Mutational analysis of an antibody Fv against a PemK/MazF family toxin

The target is a type II toxin-antitoxin system PemK/MazF family toxin from Halobacteria.

Target sequence: MSEAYRAGDVFWAPDPFREGSNPRLWLVLAAENLPYPGEEYVCAALTTSDLPANYEVGDDWEIGRDPEKISYCSPWVVGTIKHRAIANPQGRVTEAFTERMTEQCRQFLRSK

Starting Fv, with heavy (H:) and light (L:) chains each numbered sequentially: VH: EVTLKESGPALVKPTQTLTLTCTFSGFSLSTPKIGVGWIRQPPGKALEWLANIYREDYKVYNPSLKNRLTISKDTSKNQVVLTMTNMDPVDTATYYCARSNSWYFDVWGQGTMVTVSS VL: DIQMTQSPSSLSASVGDRVTITCLASEDIDISLAWYQQKPGKAPKLLIYAASKLESGVPSRFSGSGSGTDYTLTISSLQPEDFATYYCQQTFNYPLTFGGGTKVEIK

Modelled complex:
Amino acid sequence: MSEAYRAGDVFWAPDPFREGSNPRLWLVLAAENLPYPGEEYVCAALTTSDLPANYEVGDDWEIGRDPEKISYCSPWVVGTIKHRAIANPQGRVTEAFTERMTEQCRQFLRSK
Amino acid sequence: EVTLKESGPALVKPTQTLTLTCTFSGFSLSTPKIGVGWIRQPPGKALEWLANIYREDYKVYNPSLKNRLTISKDTSKNQVVLTMTNMDPVDTATYYCARSNSWYFDVWGQGTMVTVSS
Amino acid sequence: DIQMTQSPSSLSASVGDRVTITCLASEDIDISLAWYQQKPGKAPKLLIYAASKLESGVPSRFSGSGSGTDYTLTISSLQPEDFATYYCQQTFNYPLTFGGGTKVEIK
Repeated sequence: MSEAYRAGDVFWAPDPFREGSNPRLWLVLAAENLPYPGEEYVCAALTTSDLPANYEVGDDWEIGRDPEKISYCSPWVVGTIKHRAIANPQGRVTEAFTERMTEQCRQFLRSK
Repeated sequence: EVTLKESGPALVKPTQTLTLTCTFSGFSLSTPKIGVGWIRQPPGKALEWLANIYREDYKVYNPSLKNRLTISKDTSKNQVVLTMTNMDPVDTATYYCARSNSWYFDVWGQGTMVTVSS
Repeated sequence: DIQMTQSPSSLSASVGDRVTITCLASEDIDISLAWYQQKPGKAPKLLIYAASKLESGVPSRFSGSGSGTDYTLTISSLQPEDFATYYCQQTFNYPLTFGGGTKVEIK
């Protein structure tokens, strides 16, 4: 188990917007550039729902392998996950995919 | 041909540290999704996963043993090393290293028996 | 942790018999399951991954099926070399966990 997570890491953690729900997968978008490095992570949710706005992870797994169900990233479903809330590591995706998701998250956050 | 072989002591005294080496050939730990894991099996009992290591030093440990385990690699020697501290007679087992394809183990070493006794 | 329960723990069978071994996961593992064969004094050998995909070089008499929490390994016509202990392993989530094993013995 790594000491601190970095951008591109994937782990199980509770969804802070869904009380009492089972853990879900989160992709780390930001880590060391945050005010409290190693304590909090800005993450985008992963899902098995194949929706038009979701991005298929597919061949972007660099460490580990997704289960047989295809994982997608929802870059508008963003949360700050506390290090202590993280249940289990699940691998790492490529830097290129992570940067693409970060850019898509930025697009969804634009006021215009 | 992919092969893995475990080496290390056959006998360890309680409280000592066990160091096991897995020497492998026919594959690279620089390949995405490919790793090396350690699994143990006490005599007559089921398999228990210990740790995996992948490229770029990505590591995962069995949480029940995390404080006792360290896994590392030396890619120049095609070796993976497992260290387990504070050995106890209940740790007596055959220790295997295996190539992981993500999370399952497609090629196994022959195993090495480690007995922990006074 | 995901617990894997195998049944039966042992069985006796004759050459030519159809043998079925089950593996129950404590939660949905989405076909993320492997089966291993282990003969006495030998390392385990991968038979099946992703619940139903046969590893290269494994005889076609071995098959796997299941979904959700319930999984099955079937040997369609047992051969003398199939007397061994069989283990399932979930590959869905850390920590990786194995079933308790099913010993297949000659009758």

Every structure and binding outcome described here is computed rather than measured.

The binder bearing H:E56→T + L:Y94→L is predicted to far outperform the starting sequence. In CDR-H2, H:E56 forms salt bridges with target R6 and R92 but lies near the like charge of E62 (target residues carry no prefix). The neutral threonine instead hydrogen bonds to R6 through both side chain and backbone. In CDR-L3, L:Y94 rests against N88 and P89, whereas leucine contacts P89 and Q90 and adds a hydrogen bond from its backbone to Q90. Relief of repulsion and a better loop fit may both contribute, but their effects cannot be separated. This design becomes the parent sequence.

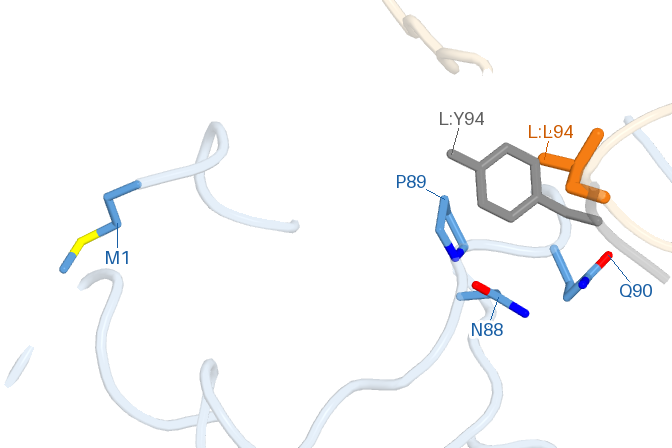
L:Y94→L is shown with target M1, N88, P89 and Q90, with the old side chain in gray, the new one in orange and target residues in blue. Here and below, any dashes link polar atoms that lie close in one sampled model; a bond that most other predictions lack is treated as absent in the text.

The H:R55→N + L:N93→T variant's predicted affinity sinks far below that of the parent sequence. In the parent, H:R55 of CDR-H2 pairs with the charge of E62, while L:N93 of CDR-L3 touches W12 and Q90 and hydrogen bonds to R65. The variant cannot be placed reliably on the target. Asparagine cannot keep the salt bridge, but either mutation could be responsible.

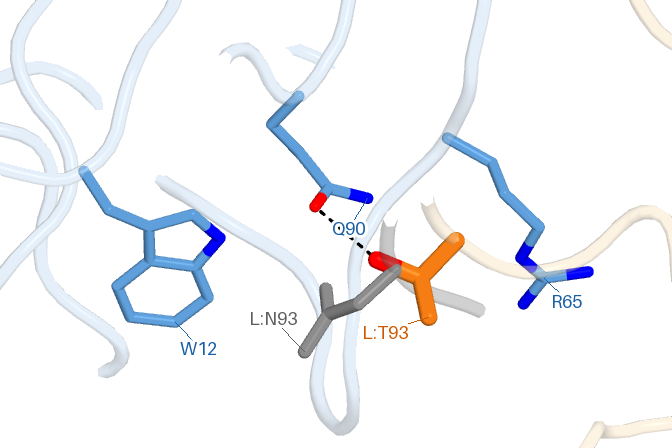
L:N93→T is shown with target W12, R65 and Q90.

If H:Y58→F + L:N93→T is made, the binder is expected to bind much worse. H:Y58 in CDR-H2 lies against D9, I63, G91 and R92 and hydrogen bonds to the G91 backbone. The design removes its hydroxyl along with the L:N93 amide, and no dependable complex emerges to show which loss matters.

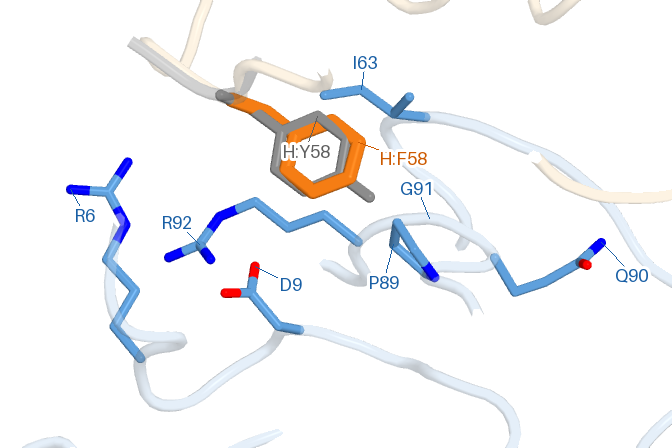
H:Y58→F is shown with target R6, D9, I63 and P89 through R92.

With H:Y58→F alone, computed affinity falls sharply, and the binding mode is again uncertain. Phenylalanine keeps the aromatic ring but cannot hydrogen bond to G91, which suggests that the hydroxyl anchors this part of the interface. This mutation could by itself account for the preceding result.

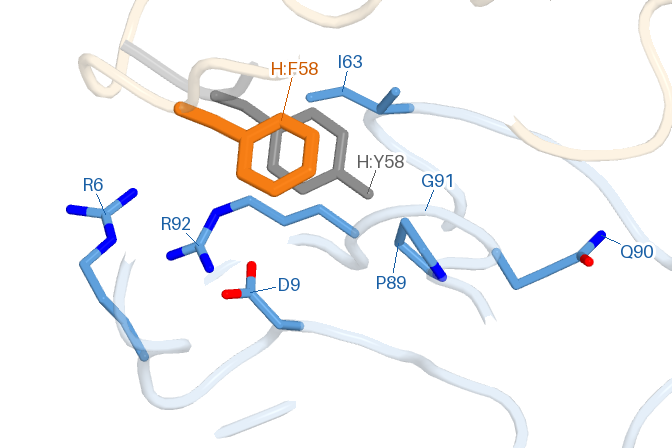
The single mutation H:Y58→F appears among target D9, I63, G91 and R92.

The H:Y58→M variant's modelled engagement with the target fades markedly, leaving no well-defined complex. Methionine offers a flexible hydrophobic chain with neither ring nor hydroxyl, so hydrophobicity alone appears insufficient beside I63 and G91.

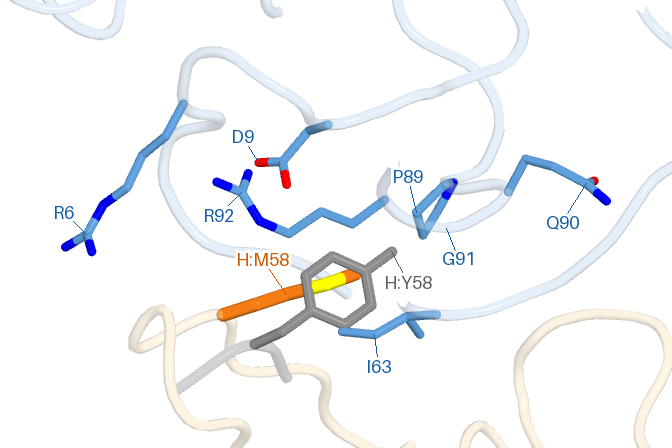
H:Y58→M is shown with target D9, I63, G91 and R92.

Introducing L:N93→H gives a large decline in predicted binding. The bulkier imidazole may not fit where asparagine meets W12 and Q90, or may not reproduce its hydrogen bond to R65. The variant's structure is too uncertain to distinguish these possibilities.

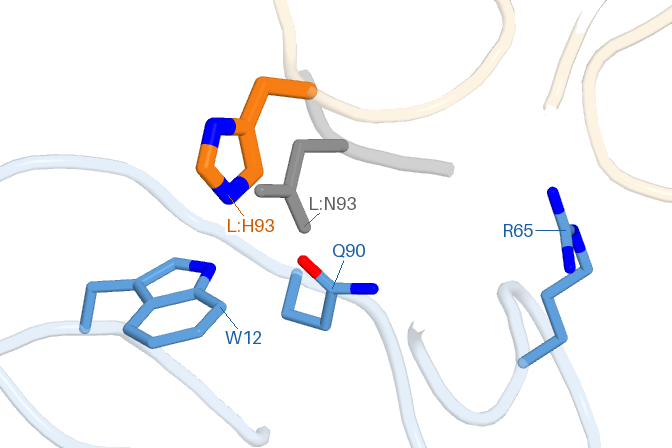
L:N93→H is shown with target W12, R65 and Q90.

The binder bearing H:T56→S is predicted to underperform the parent sequence by a wide margin. Serine could in principle make the same hydrogen bonds to R6, yet the design finds no reliable position on the target. The contacts do not explain this, although threonine's branched side chain may help shape the loop.

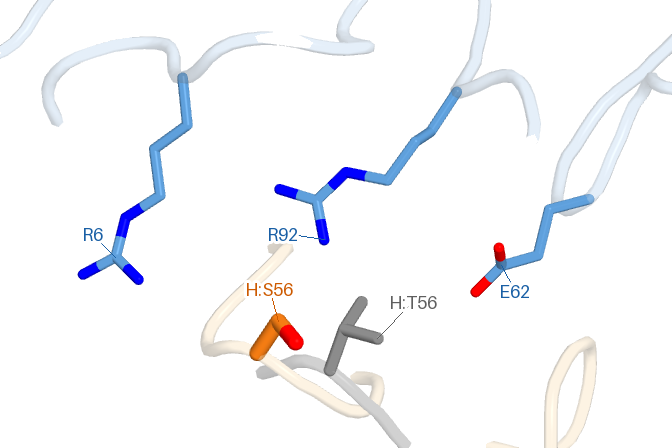
H:T56→S is shown with target R6, E62 and R92.

The L:D30→E variant's computed affinity drops below that of the parent sequence. In CDR-L1, L:D30 lies along P67, E68 and K69 and hydrogen bonds to the backbone of E68 and K69, despite the nearby negative charge of E68. The longer glutamate loses these bonds and the P67 contact, and sits near D66 as well as E68. The salt bridge from L:D28 to K69 also disappears. The extra length seems to exchange backbone recognition for more repulsion.

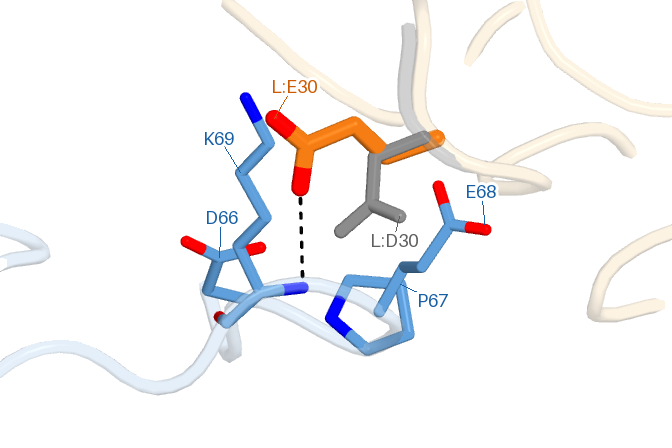
L:D30→E is shown with target D66, P67, E68 and K69.

If H:K33→A is made, the binder is expected to bind far worse. H:K33 in CDR-H1 hydrogen bonds to the W61 backbone and pairs its own backbone with that of E62. Alanine could retain only the backbone pairing, and it yields no trustworthy complex, pointing to a role for the long, charged side chain.

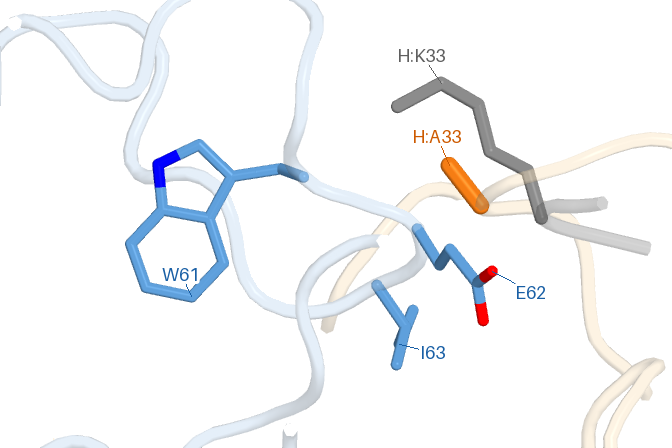
H:K33→A is shown with target W61, E62 and I63.

When H:Y58→F + L:F92→H is put into the binder, predicted affinity falls steeply and the interface is unresolved. Besides removing the hydroxyl that bonds to G91, the design replaces the CDR-L3 phenyl ring resting on R65 with a smaller, more polar ring. Because H:Y58→F is already damaging alone, the effect of the histidine remains unknown.

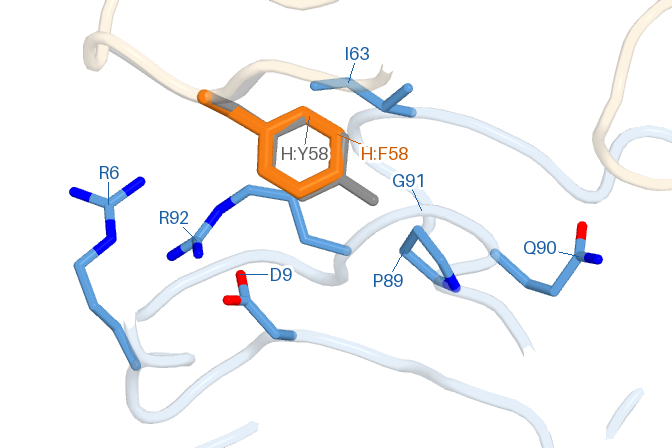
H:Y58→F, overlaid on the parent's pose, is shown with target D9, I63, G91 and R92.

The H:Y58→E + L:L94→H variant's engagement is predicted to weaken greatly. Glutamate would put a negative charge near D9 in place of the tyrosine ring, and histidine would alter the leucine's packing against P89 and Q90. Either could be unfavorable, but no credible binding geometry is available to decide.

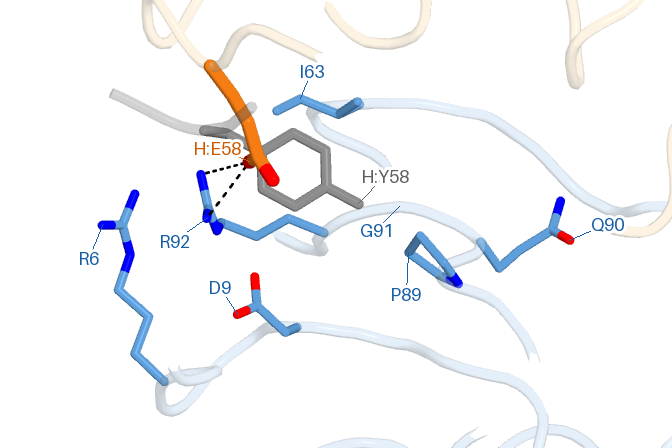
H:Y58→E is shown with target D9, I63, G91 and R92.

Introducing L:I31→K gives an improvement in predicted binding. The CDR-L1 isoleucine only touches E68, whereas lysine keeps that contact and adds a salt bridge. Elsewhere, H:K33 gains a salt bridge to D66, and L:S32 replaces L:D30 against P67. A positive charge plausibly complements this acidic loop better than a hydrocarbon does. The mutation is carried into the new parent sequence.

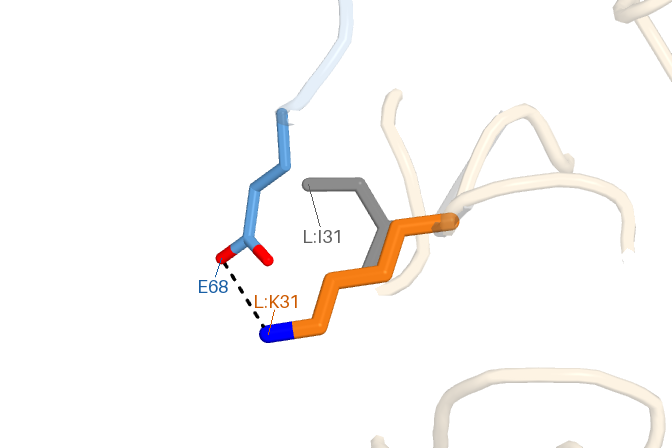
L:I31→K is shown with target E68.

The binder bearing H:Y54→F is predicted to underperform this parent. Both rings contact I63 from CDR-H2, so the local contacts do not explain the decline. The changes lie elsewhere: H:P32 leaves E62, H:W103 trades its G91 contact for a hydrogen bond to the Q90 backbone, and L:F92 gains contact with W12 but loses its backbone hydrogen bond to R65. The hydroxyl may indirectly influence how the Fv sits.

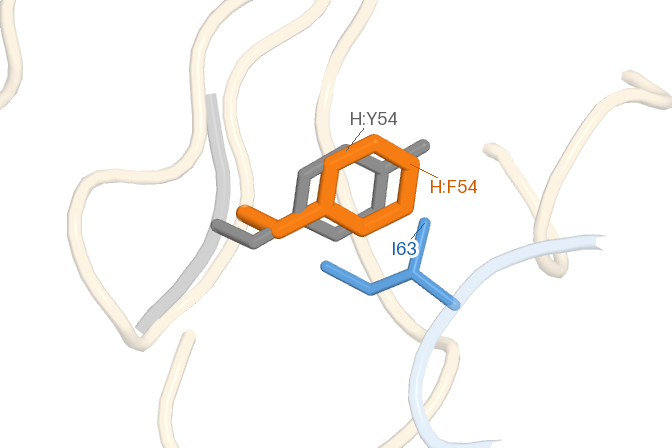
H:Y54→F is shown with target I63.

The H:W103→N + L:S32→W variant's modelled affinity sinks far below that of the parent sequence. H:W103 in CDR-H3 spans I63, G64, Q90 and G91, a surface that asparagine is too small to cover. In CDR-L1, tryptophan adds considerable bulk where serine meets P67. Lost packing and crowding are both possible causes, as the complex cannot be modelled with confidence.

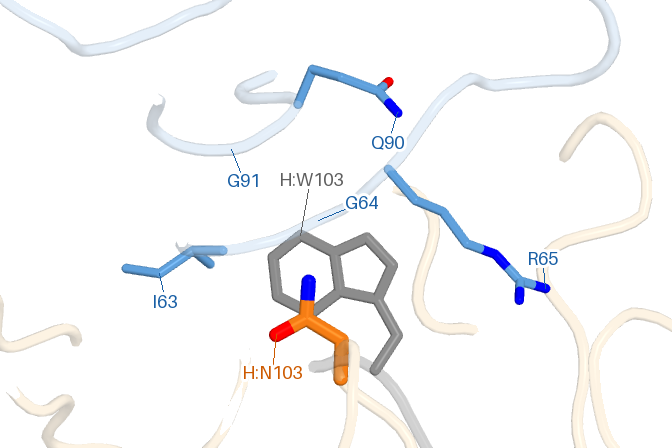
H:W103→N is shown with target I63, G64, R65, Q90 and G91.

If H:T56→W + L:S32→V is made, the binder is expected to bind much worse. Tryptophan gives up the backbone hydrogen bond from H:T56 to R6 and bonds to E62 instead, while valine preserves the P67 contact. H:K33 and H:R55 gain packing against W61 and E62, respectively, but H:K33 loses its hydrogen bond to W61, H:P32 leaves E62 and H:W103 leaves I63. The large indole may displace the heavy-chain loops, although a contribution from valine cannot be excluded.

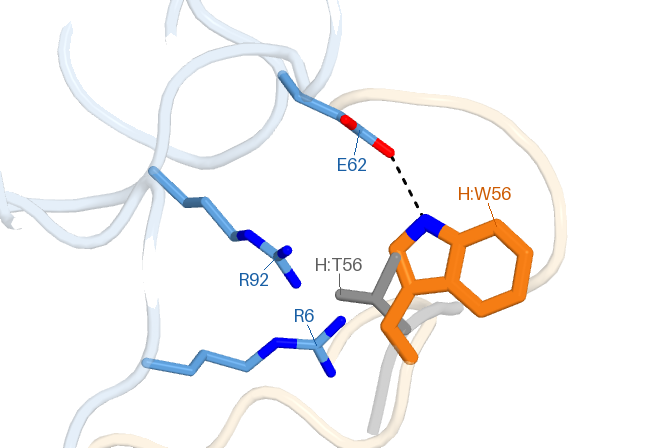
H:T56→W is shown with target R6, E62 and R92.

With H:Y58→V + L:N93→T in the binder, computed affinity falls sharply and no convincing pose remains. Valine lacks the reach and hydroxyl of tyrosine, and threonine may be unable to match the hydrogen bonds that L:N93 makes to W12 and R65 in the current parent. The result agrees with the other H:Y58 replacements but does not isolate either mutation.

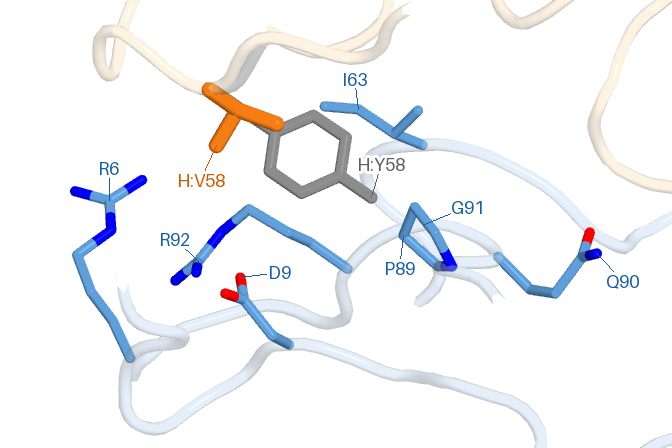
H:Y58→V, overlaid on the parent's pose, is shown with target D9, I63, G91 and R92.

The L:N93→D + L:L94→H variant's predicted engagement with the target fades. Aspartate hydrogen bonds to W12, N88 and Q90 but loses the bond to R65 and the packing against W12 and Q90. Histidine bonds to the P89 backbone, giving up the leucine's packing against P89 and Q90 and its backbone hydrogen bonds to N88 and Q90. H:P32 also leaves E62, and H:K33 loses its bond to W61. The new polar contacts apparently fail to compensate.

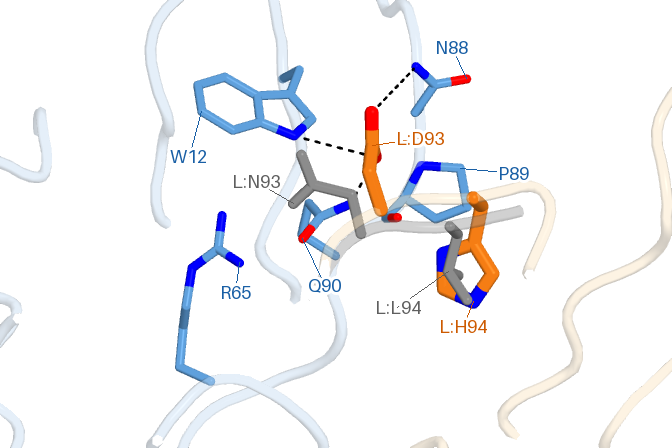
L:N93→D + L:L94→H is shown with target W12, R65, N88, P89 and Q90.

The best design overall carries H:E56→T + L:I31→K + L:Y94→L. Its interface is modelled with confidence, and it is predicted to bind far better than the starting Fv.

Final sequence: VH: EVTLKESGPALVKPTQTLTLTCTFSGFSLSTPKIGVGWIRQPPGKALEWLANIYRTDYKVYNPSLKNRLTISKDTSKNQVVLTMTNMDPVDTATYYCARSNSWYFDVWGQGTMVTVSS VL: DIQMTQSPSSLSASVGDRVTITCLASEDIDKSLAWYQQKPGKAPKLLIYAASKLESGVPSRFSGSGSGTDYTLTISSLQPEDFATYYCQQTFNLPLTFGGGTKVEIK

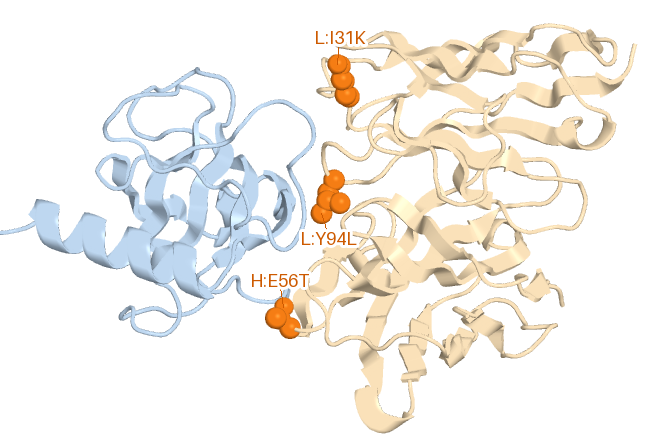
The final complex is shown with the target in pale blue, the binder in pale orange and the side chains that differ from the start as orange spheres.

The predictions favor a binder that covers the target surface around I63, G64, Q90 and G91 with aromatic side chains. The clearest preference is for tyrosine at H:58, whose hydroxyl reaches the G91 backbone. Tyrosine is also preferred to phenylalanine at H:54, and H:W103 packs broadly, although it is not tested alone. Beside this patch, the favored residues are threonine at H:56 facing R6, asparagine at L:93 between W12, R65 and Q90, and, on evidence from paired mutations only, leucine at L:94 against P89 and Q90.

Along the acidic loop from E62 to E68, the predictions favor positive charge, supplied by lysines at H:33 and L:31 and probably arginine at H:55, together with a short aspartate at L:30 that bonds to the target backbone. They argue against removing the hydroxyl of H:Y54 or H:Y58, trimming H:K33 or H:T56, lengthening L:D30 and placing histidine at L:93. Less certainly, they also disfavor tryptophan at H:56 or L:32 and histidine at L:94.